The target is an S26 family signal peptidase from Actinomycetes.

Target sequence: MAAVLLAGAGAAALALAARRGLAVVEVVGESMVPTMLPGDRLLAVRLPRLARRGRCVILREEVPTPEREMMVVKRLMAMGGDPVPPGVRRFPGDGGGNRVPPGKVVVFGDGTHSTDSRQYGFVAESKIAAVVVTKLSGAR

Starting binder: GPRIYAGAESDEELLAFAAEVERRFRAVADREDEDESEEERERRRAEVERELRALRRFVERERRNLALAQQ

Computed backbone of the complex, before any changes:
């Protein structure tokens, strides 16, 4: 009896935590085309530790909107210790040589003219707020 | 649900996006709330003006970066 109740409470707590960590978001803009089209809906999880090279991430770089809920989505191209991808903008004092410095990441949009690390260089890893898990709907 | 900005591919797209966001900010500024005092209304309008200035700075930055991406 007690073990069953503890398992139920644990499962309920886990379910509640998972619900708070998930988001369904809608894509605005074309800098992730063709991977994501404007109007696509995505499932994202608020677990930045799941970020891996090749996955799409949501960054805390907020777009000024009345809802205060619009953040930026890009593809994670490199993390600290990885080779710096071609084309990344470098600034004096960045450090790291040909490797991404600790605590920094490189992000690209998939679109042809995306504004990303090719223009603004390394991004603090702490800016990653969520990881995109899957596309829920898209063009038919 | 919440929206996530992927970025613009052109000046036209960026300016259209900014115009839409500005329209939404103006709607917030013009909203009439039932129990709102005149002081609260003025505070809300001042907040909207601050946000519109932030939007203009965001657009200016994005335009510069977009121009660099296209060279």

Every structure and binding outcome here is computed rather than measured.

## Mutant 1

P2->K/E9->Q leaves predicted binding about the same, so the starting design remains the baseline. In the binder's opening loop, K2 keeps the backbone hydrogen bond to target E26 and adds a salt bridge to target E69, but sits near the like charge of target R46. Q9 still hydrogen bonds to the backbone of target T112 and H113, which suggests this site can manage without a charge.

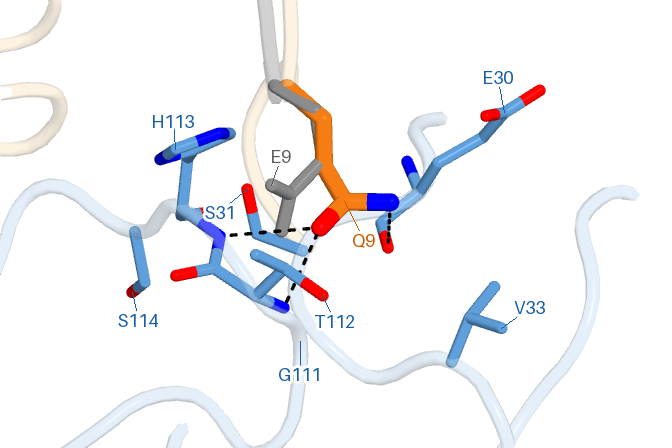
E9->Q beside target E30, S31 and G111 to S114, with the old side chain in gray, the new one in orange and target residues in blue. In every panel, a dashed line is a polar contact in that particular model; the discussion ignores those that don't recur across predictions.

## Mutant 2

A6->V/A69->G brings a large predicted loss, and the model cannot place the binder reliably. Binder A6 normally lies against target M32 while its backbone bonds to target V28, S31 and K74, so a branched valine may crowd it. Glycine could also loosen the end of the binder's second helix, where A69 touches target H113 and Q119.

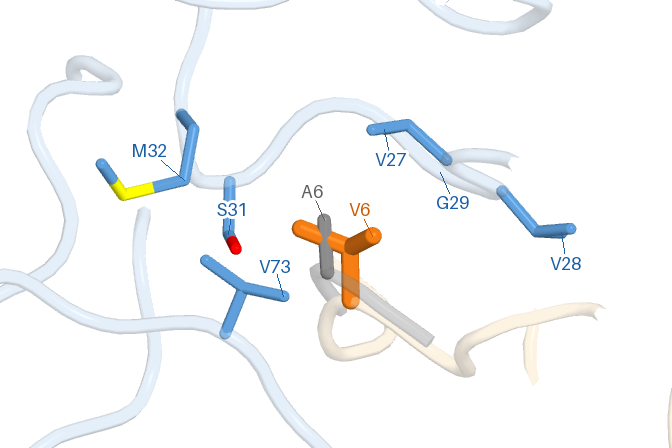
A6->V with target V27, V28, G29, S31, M32 and V73.

## Mutant 3

E47->Q/R61->F is far inferior by the score, with no dependable bound structure. Both replacements remove charges that form salt bridges from the second helix: binder E47 to target R68, and binder R61 to target E61. Either loss could be responsible.

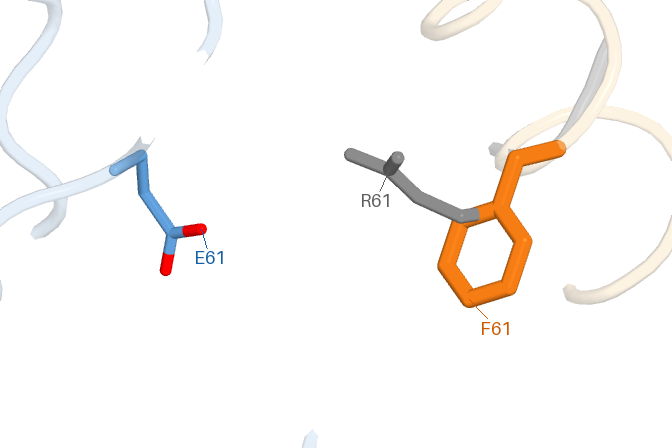
R61->F next to target E61.

## Mutant 4

E9->D/E47->V is much less likely to bind, by the model, and its placement is uncertain. Aspartate keeps the charge of binder E9 but is a carbon shorter, perhaps too short to reach the backbone of target T112 and H113. Valine cannot pair with target R68 and is also a poor helix former.

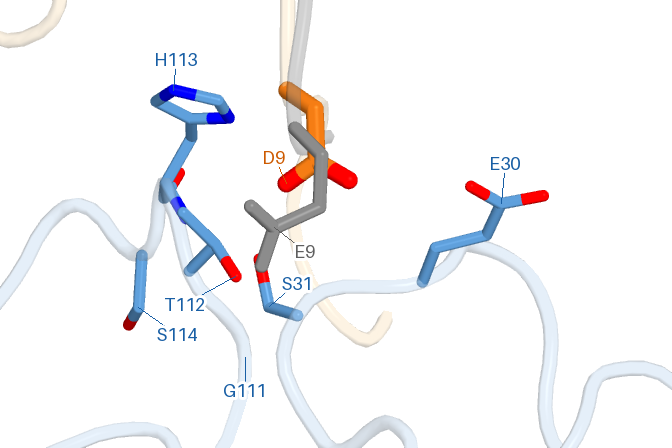
E9->D among target E30, S31 and G111 to S114.

## Mutant 5

For E9->S/F25->W the predicted effect is negative, and no convincing complex emerges. Serine probably lacks the reach of binder E9. In the first helix, binder F25 rests on target P64, T65 and P66, where a larger indole may fit poorly.

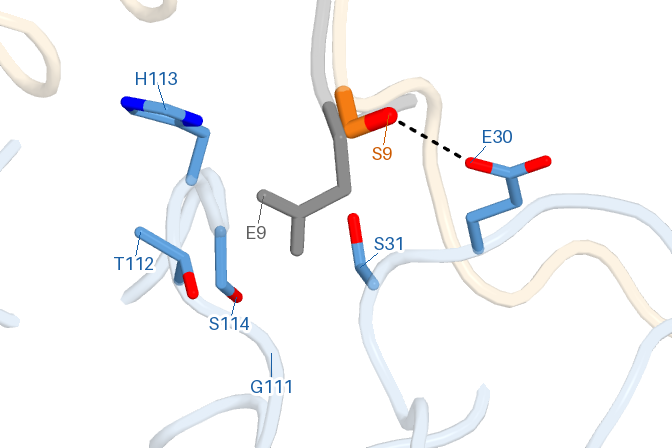
E9->S with target E30, S31 and G111 to S114.

## Mutant 6

I4->R/E47->Y is expected to reduce affinity sharply, and the binding mode is unresolved. I4 belongs to the binder's short strand, which pairs with the target's strands, and its side chain sits among target V25, I58, M71 and V73. A long, charged arginine seems ill suited to that hydrophobic patch, though tyrosine also forfeits the salt bridge to target R68.

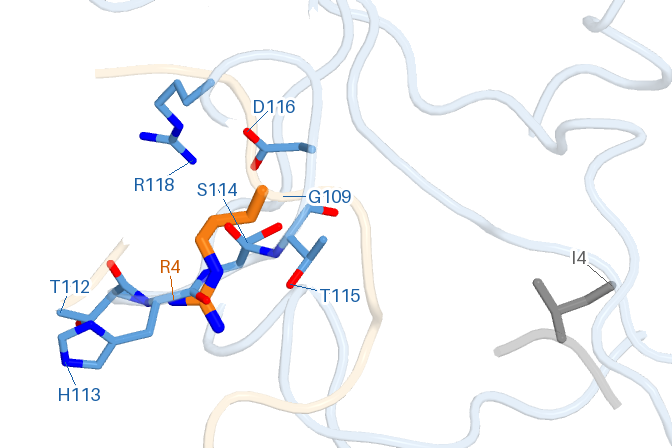
I4->R overlaid on the baseline pose, with target G109, T112 to D116 and R118.

## Mutant 7

F17->I/F58->Y gives a large predicted loss and no trustworthy docking arrangement. In the baseline, binder F17 covers target V28, V63 and M70, while binder F58 covers target V63 and P64. Isoleucine gives up a broad ring and tyrosine brings a hydroxyl to a nonpolar surface, so both are plausible causes.

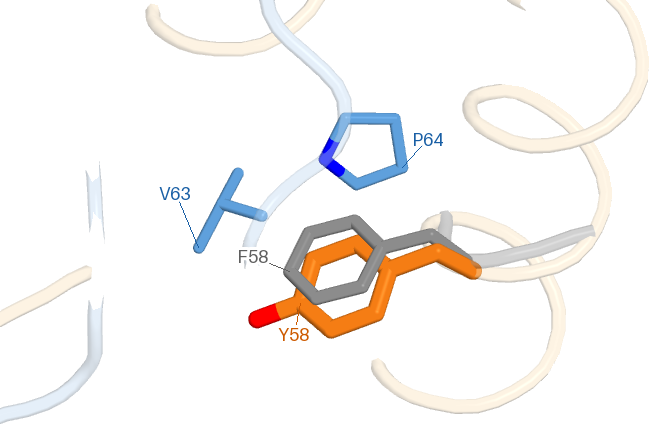
F58->Y overlaid on the baseline pose, beside target V63 and P64.

## Mutant 8

P2->Y/E13->D is inferior by the score. Binder Y2 makes new contacts with target A23, V25, R46 and E69. In the first helix, however, D13 loses the hydrogen bond that E13 makes to the backbone of target E30, while staying near that residue's negative charge. Binder E9 also lets go of target H113. These losses apparently outweigh the extra packing.

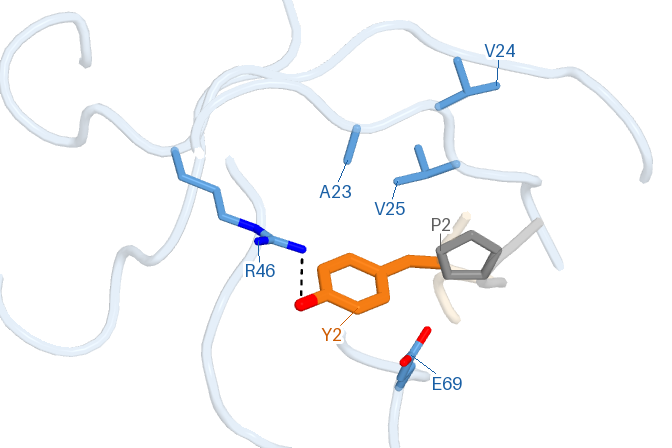
P2->Y with target A23, V24, V25, R46 and E69.

## Mutant 9

P2->A/E9->D is less likely to bind, by the model, which finds no reliable placement. Binder P2 contributes a backbone bond to target E26 that alanine could also make. Suspicion therefore falls on the shortened side chain at binder position 9, as in mutant 4, although neither mutant isolates it.

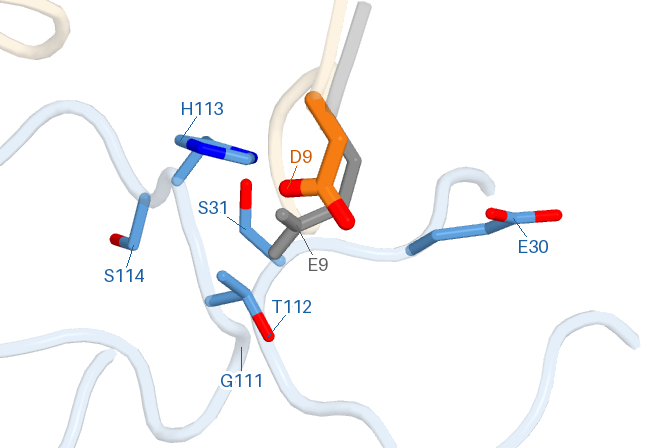
E9->D alongside target E30, S31 and G111 to S114.

## Mutant 10

I4->V/F25->H produces a large predicted gain and becomes the baseline. Binder V4 keeps the strand's backbone bonds and stays in the hydrophobic patch, trading target M71 for V27. Binder H25 still lies on target T65 and P66 and now hydrogen bonds to the backbone of target P64. Binder E9 also gains hydrogen bonds to target S31 and S114. The smaller valine may let the strand and following loop seat better, but both replacements could contribute.

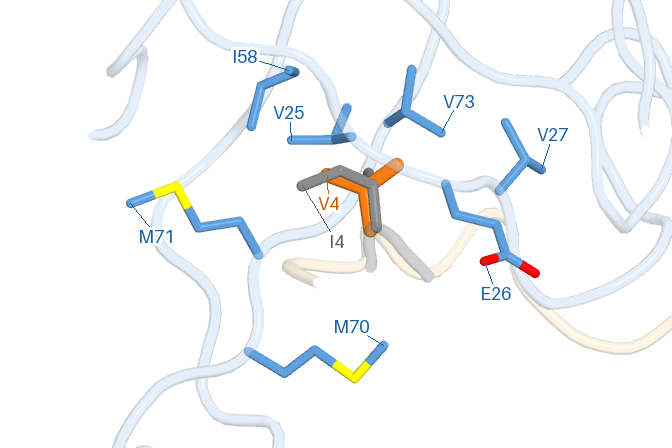
I4->V among target V25, E26, V27, I58, M70, M71 and V73.

## Mutant 11

With E51->R/A69->R the predicted effect is strongly negative, and the binder has no well-defined position. Reversing the charge of binder E51, in the second helix, turns its salt bridge with target R68 into a likely repulsion. Arginine may also be too bulky where binder A69 meets target H113.

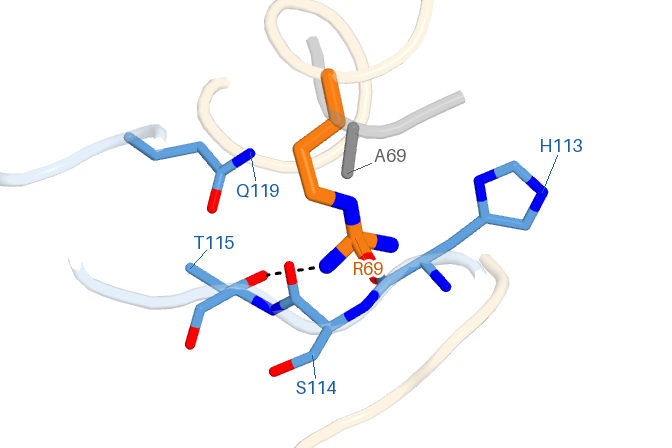
A69->R near target H113, S114, T115 and Q119.

## Mutant 12

V21->T/H25->F is superior by the score and takes over as the baseline. In the first helix, T21 touches target T65 just as valine does. The restored F25 exchanges the hydrogen bond for packing across target P64, T65 and P66. These small shifts do not clearly explain the gain, but histidine is evidently not required, which points toward V4 as a contributor in mutant 10.

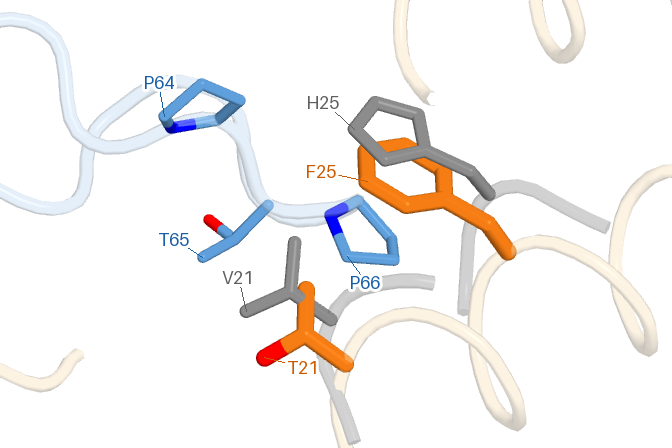
H25->F and V21->T against target P64, T65 and P66.

## Mutant 13

L55->F/N65->Y is roughly neutral by the score, and the baseline stays. Both sit in the second helix: F55 firms up a marginal contact with target P64, and Y65 adds target Y120 to its neighbours T115 and Q119. Binder L68 meanwhile loses target Q119, perhaps offsetting the added contacts.

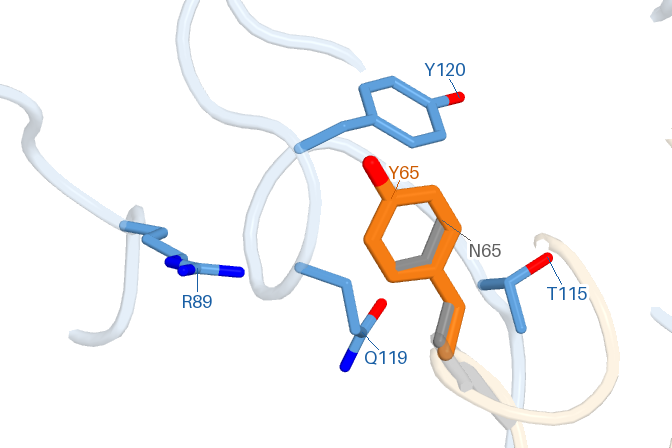
N65->Y with target R89, T115, Q119 and Y120.

## Mutant 14

E9->R/E62->R is expected to reduce affinity substantially. Binder R9 still touches target E30 and T112 but loses all of the glutamate's hydrogen bonds, consistent with a site that needs an acceptor. In the second helix, binder R62 swaps a hydrogen bond to target T115 for a salt bridge to target E61, at the cost of approaching positive target K74.

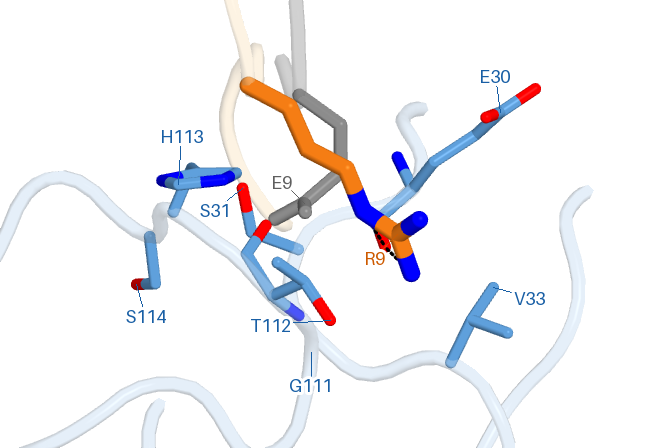
E9->R beside target E30, S31, V33 and G111 to S114.

## Mutant 15

E51->Q/N65->Y makes little predicted difference and is not kept. In this baseline binder E51 only grazes target P64, with no salt bridge to lose, and glutamine does likewise. Binder Y65 again reaches target Y120 without a net benefit.

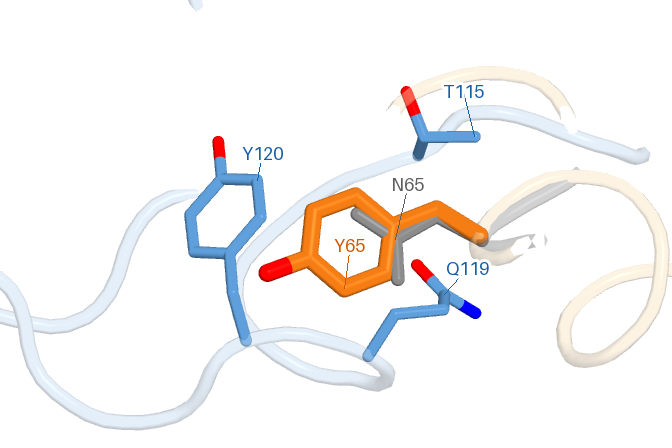
N65->Y with target T115, Q119 and Y120.

## Mutant 16

F17->L/F25->N is far inferior by the score. Binder L17 holds on to target V28 but loses V63 and M70, and binder N25 merely brushes target T65 and P66. Shrinking both rings probably leaves the first helix covering too little of the target, even though binder E47 regains its salt bridge to target R68.

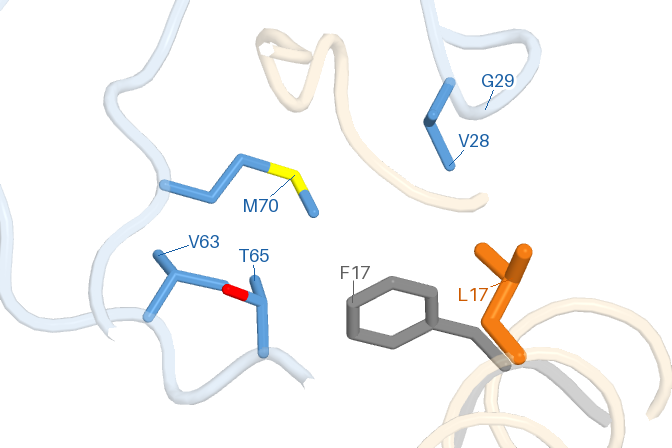
F17->L with target V28, G29, V63, T65 and M70.

## Mutant 17

E13->K/F58->V results in a large predicted loss. Lysine removes the charge repulsion with target E30, but also binder E13's hydrogen bond to that residue's backbone. Binder V58 scarcely reaches target V63 and P64, and binder E9 slips from target S31 and G111. Better charge matching apparently cannot make up for the lost fit.

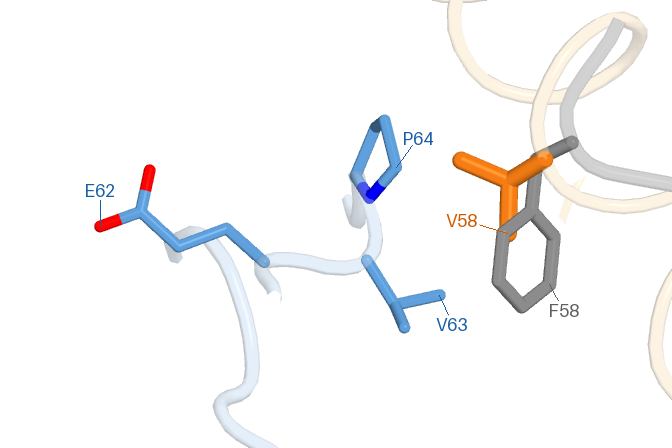
F58->V near target E62, V63 and P64.

## Mutant 18

The predicted effect of F17->L/L68->N is negative. Binder L17 again retains only target V28, and N68, late in the second helix, gives up leucine's contact with target Q119. The drop is milder than in mutant 16, which suggests that losing binder F25 adds to the damage there.

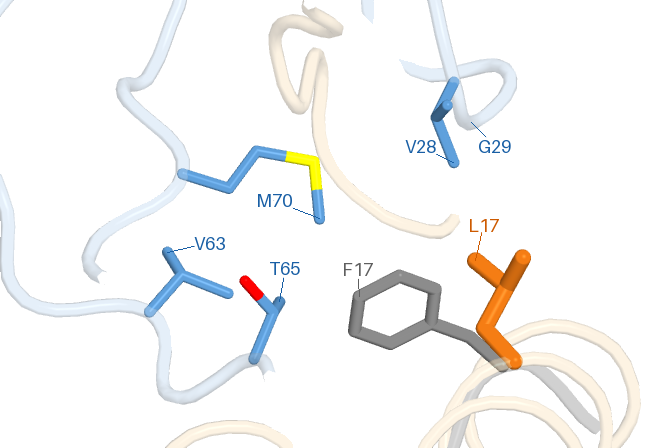
F17->L among target V28, G29, V63, T65 and M70.

## Mutant 19

E51->D/L55->F is expected to enhance affinity and becomes the baseline. Binder D51 settles against target P64, and F55 now lies on target M70 rather than on P64 as in mutant 13. The strand adjusts too: binder V4 picks up target M71 and V72, while binder Y5 and F17 release target V63. Since F55 gives no net gain alongside Y65, the benefit may come from D51 or from the pairing.

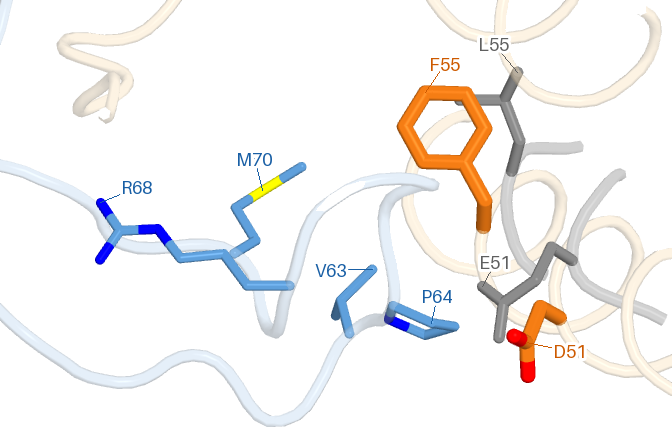
L55->F and E51->D with target V63, P64, R68 and M70.

## What the predictions favor

The best design is mutant 19, which differs from the start by I4->V/V21->T/E51->D/L55->F. It is far superior by the score, and its interface is modelled with confidence.

Final binder: GPRVYAGAESDEELLAFAAETERRFRAVADREDEDESEEERERRRAEVERDLRAFRRFVERERRNLALAQQ

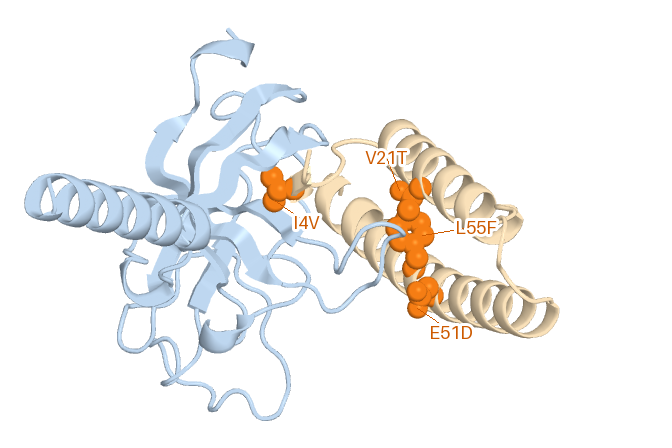
The final complex, with the target in pale blue, the binder in pale orange and the side chains that differ from the start as orange spheres.

The predictions favor a short binder strand whose backbone pairs with target E26, V28, M71 and V73, carrying a compact hydrophobic residue at binder position 4 and alanine at 6. In the following loop, position 9 suits a long hydrogen bond acceptor, glutamate or glutamine, that can reach the backbone around target T112 and H113. Glutamate at binder 13 is preferred despite the like charge of target E30.

On the helices, the model favors phenylalanine at binder 17, 25 and 58 to cover target V28, V63 to P66 and M70, with histidine also workable at 25. Binder D51 and F55 are favored as a pair, while enlarging positions 2 or 65 shows no net predicted benefit.

Because replacements always come in pairs, the cautions are inferences: avoid shortening binder 9 or 13, shrinking the aromatic rings, enlarging position 6, or putting arginine at 4, 9 or 51.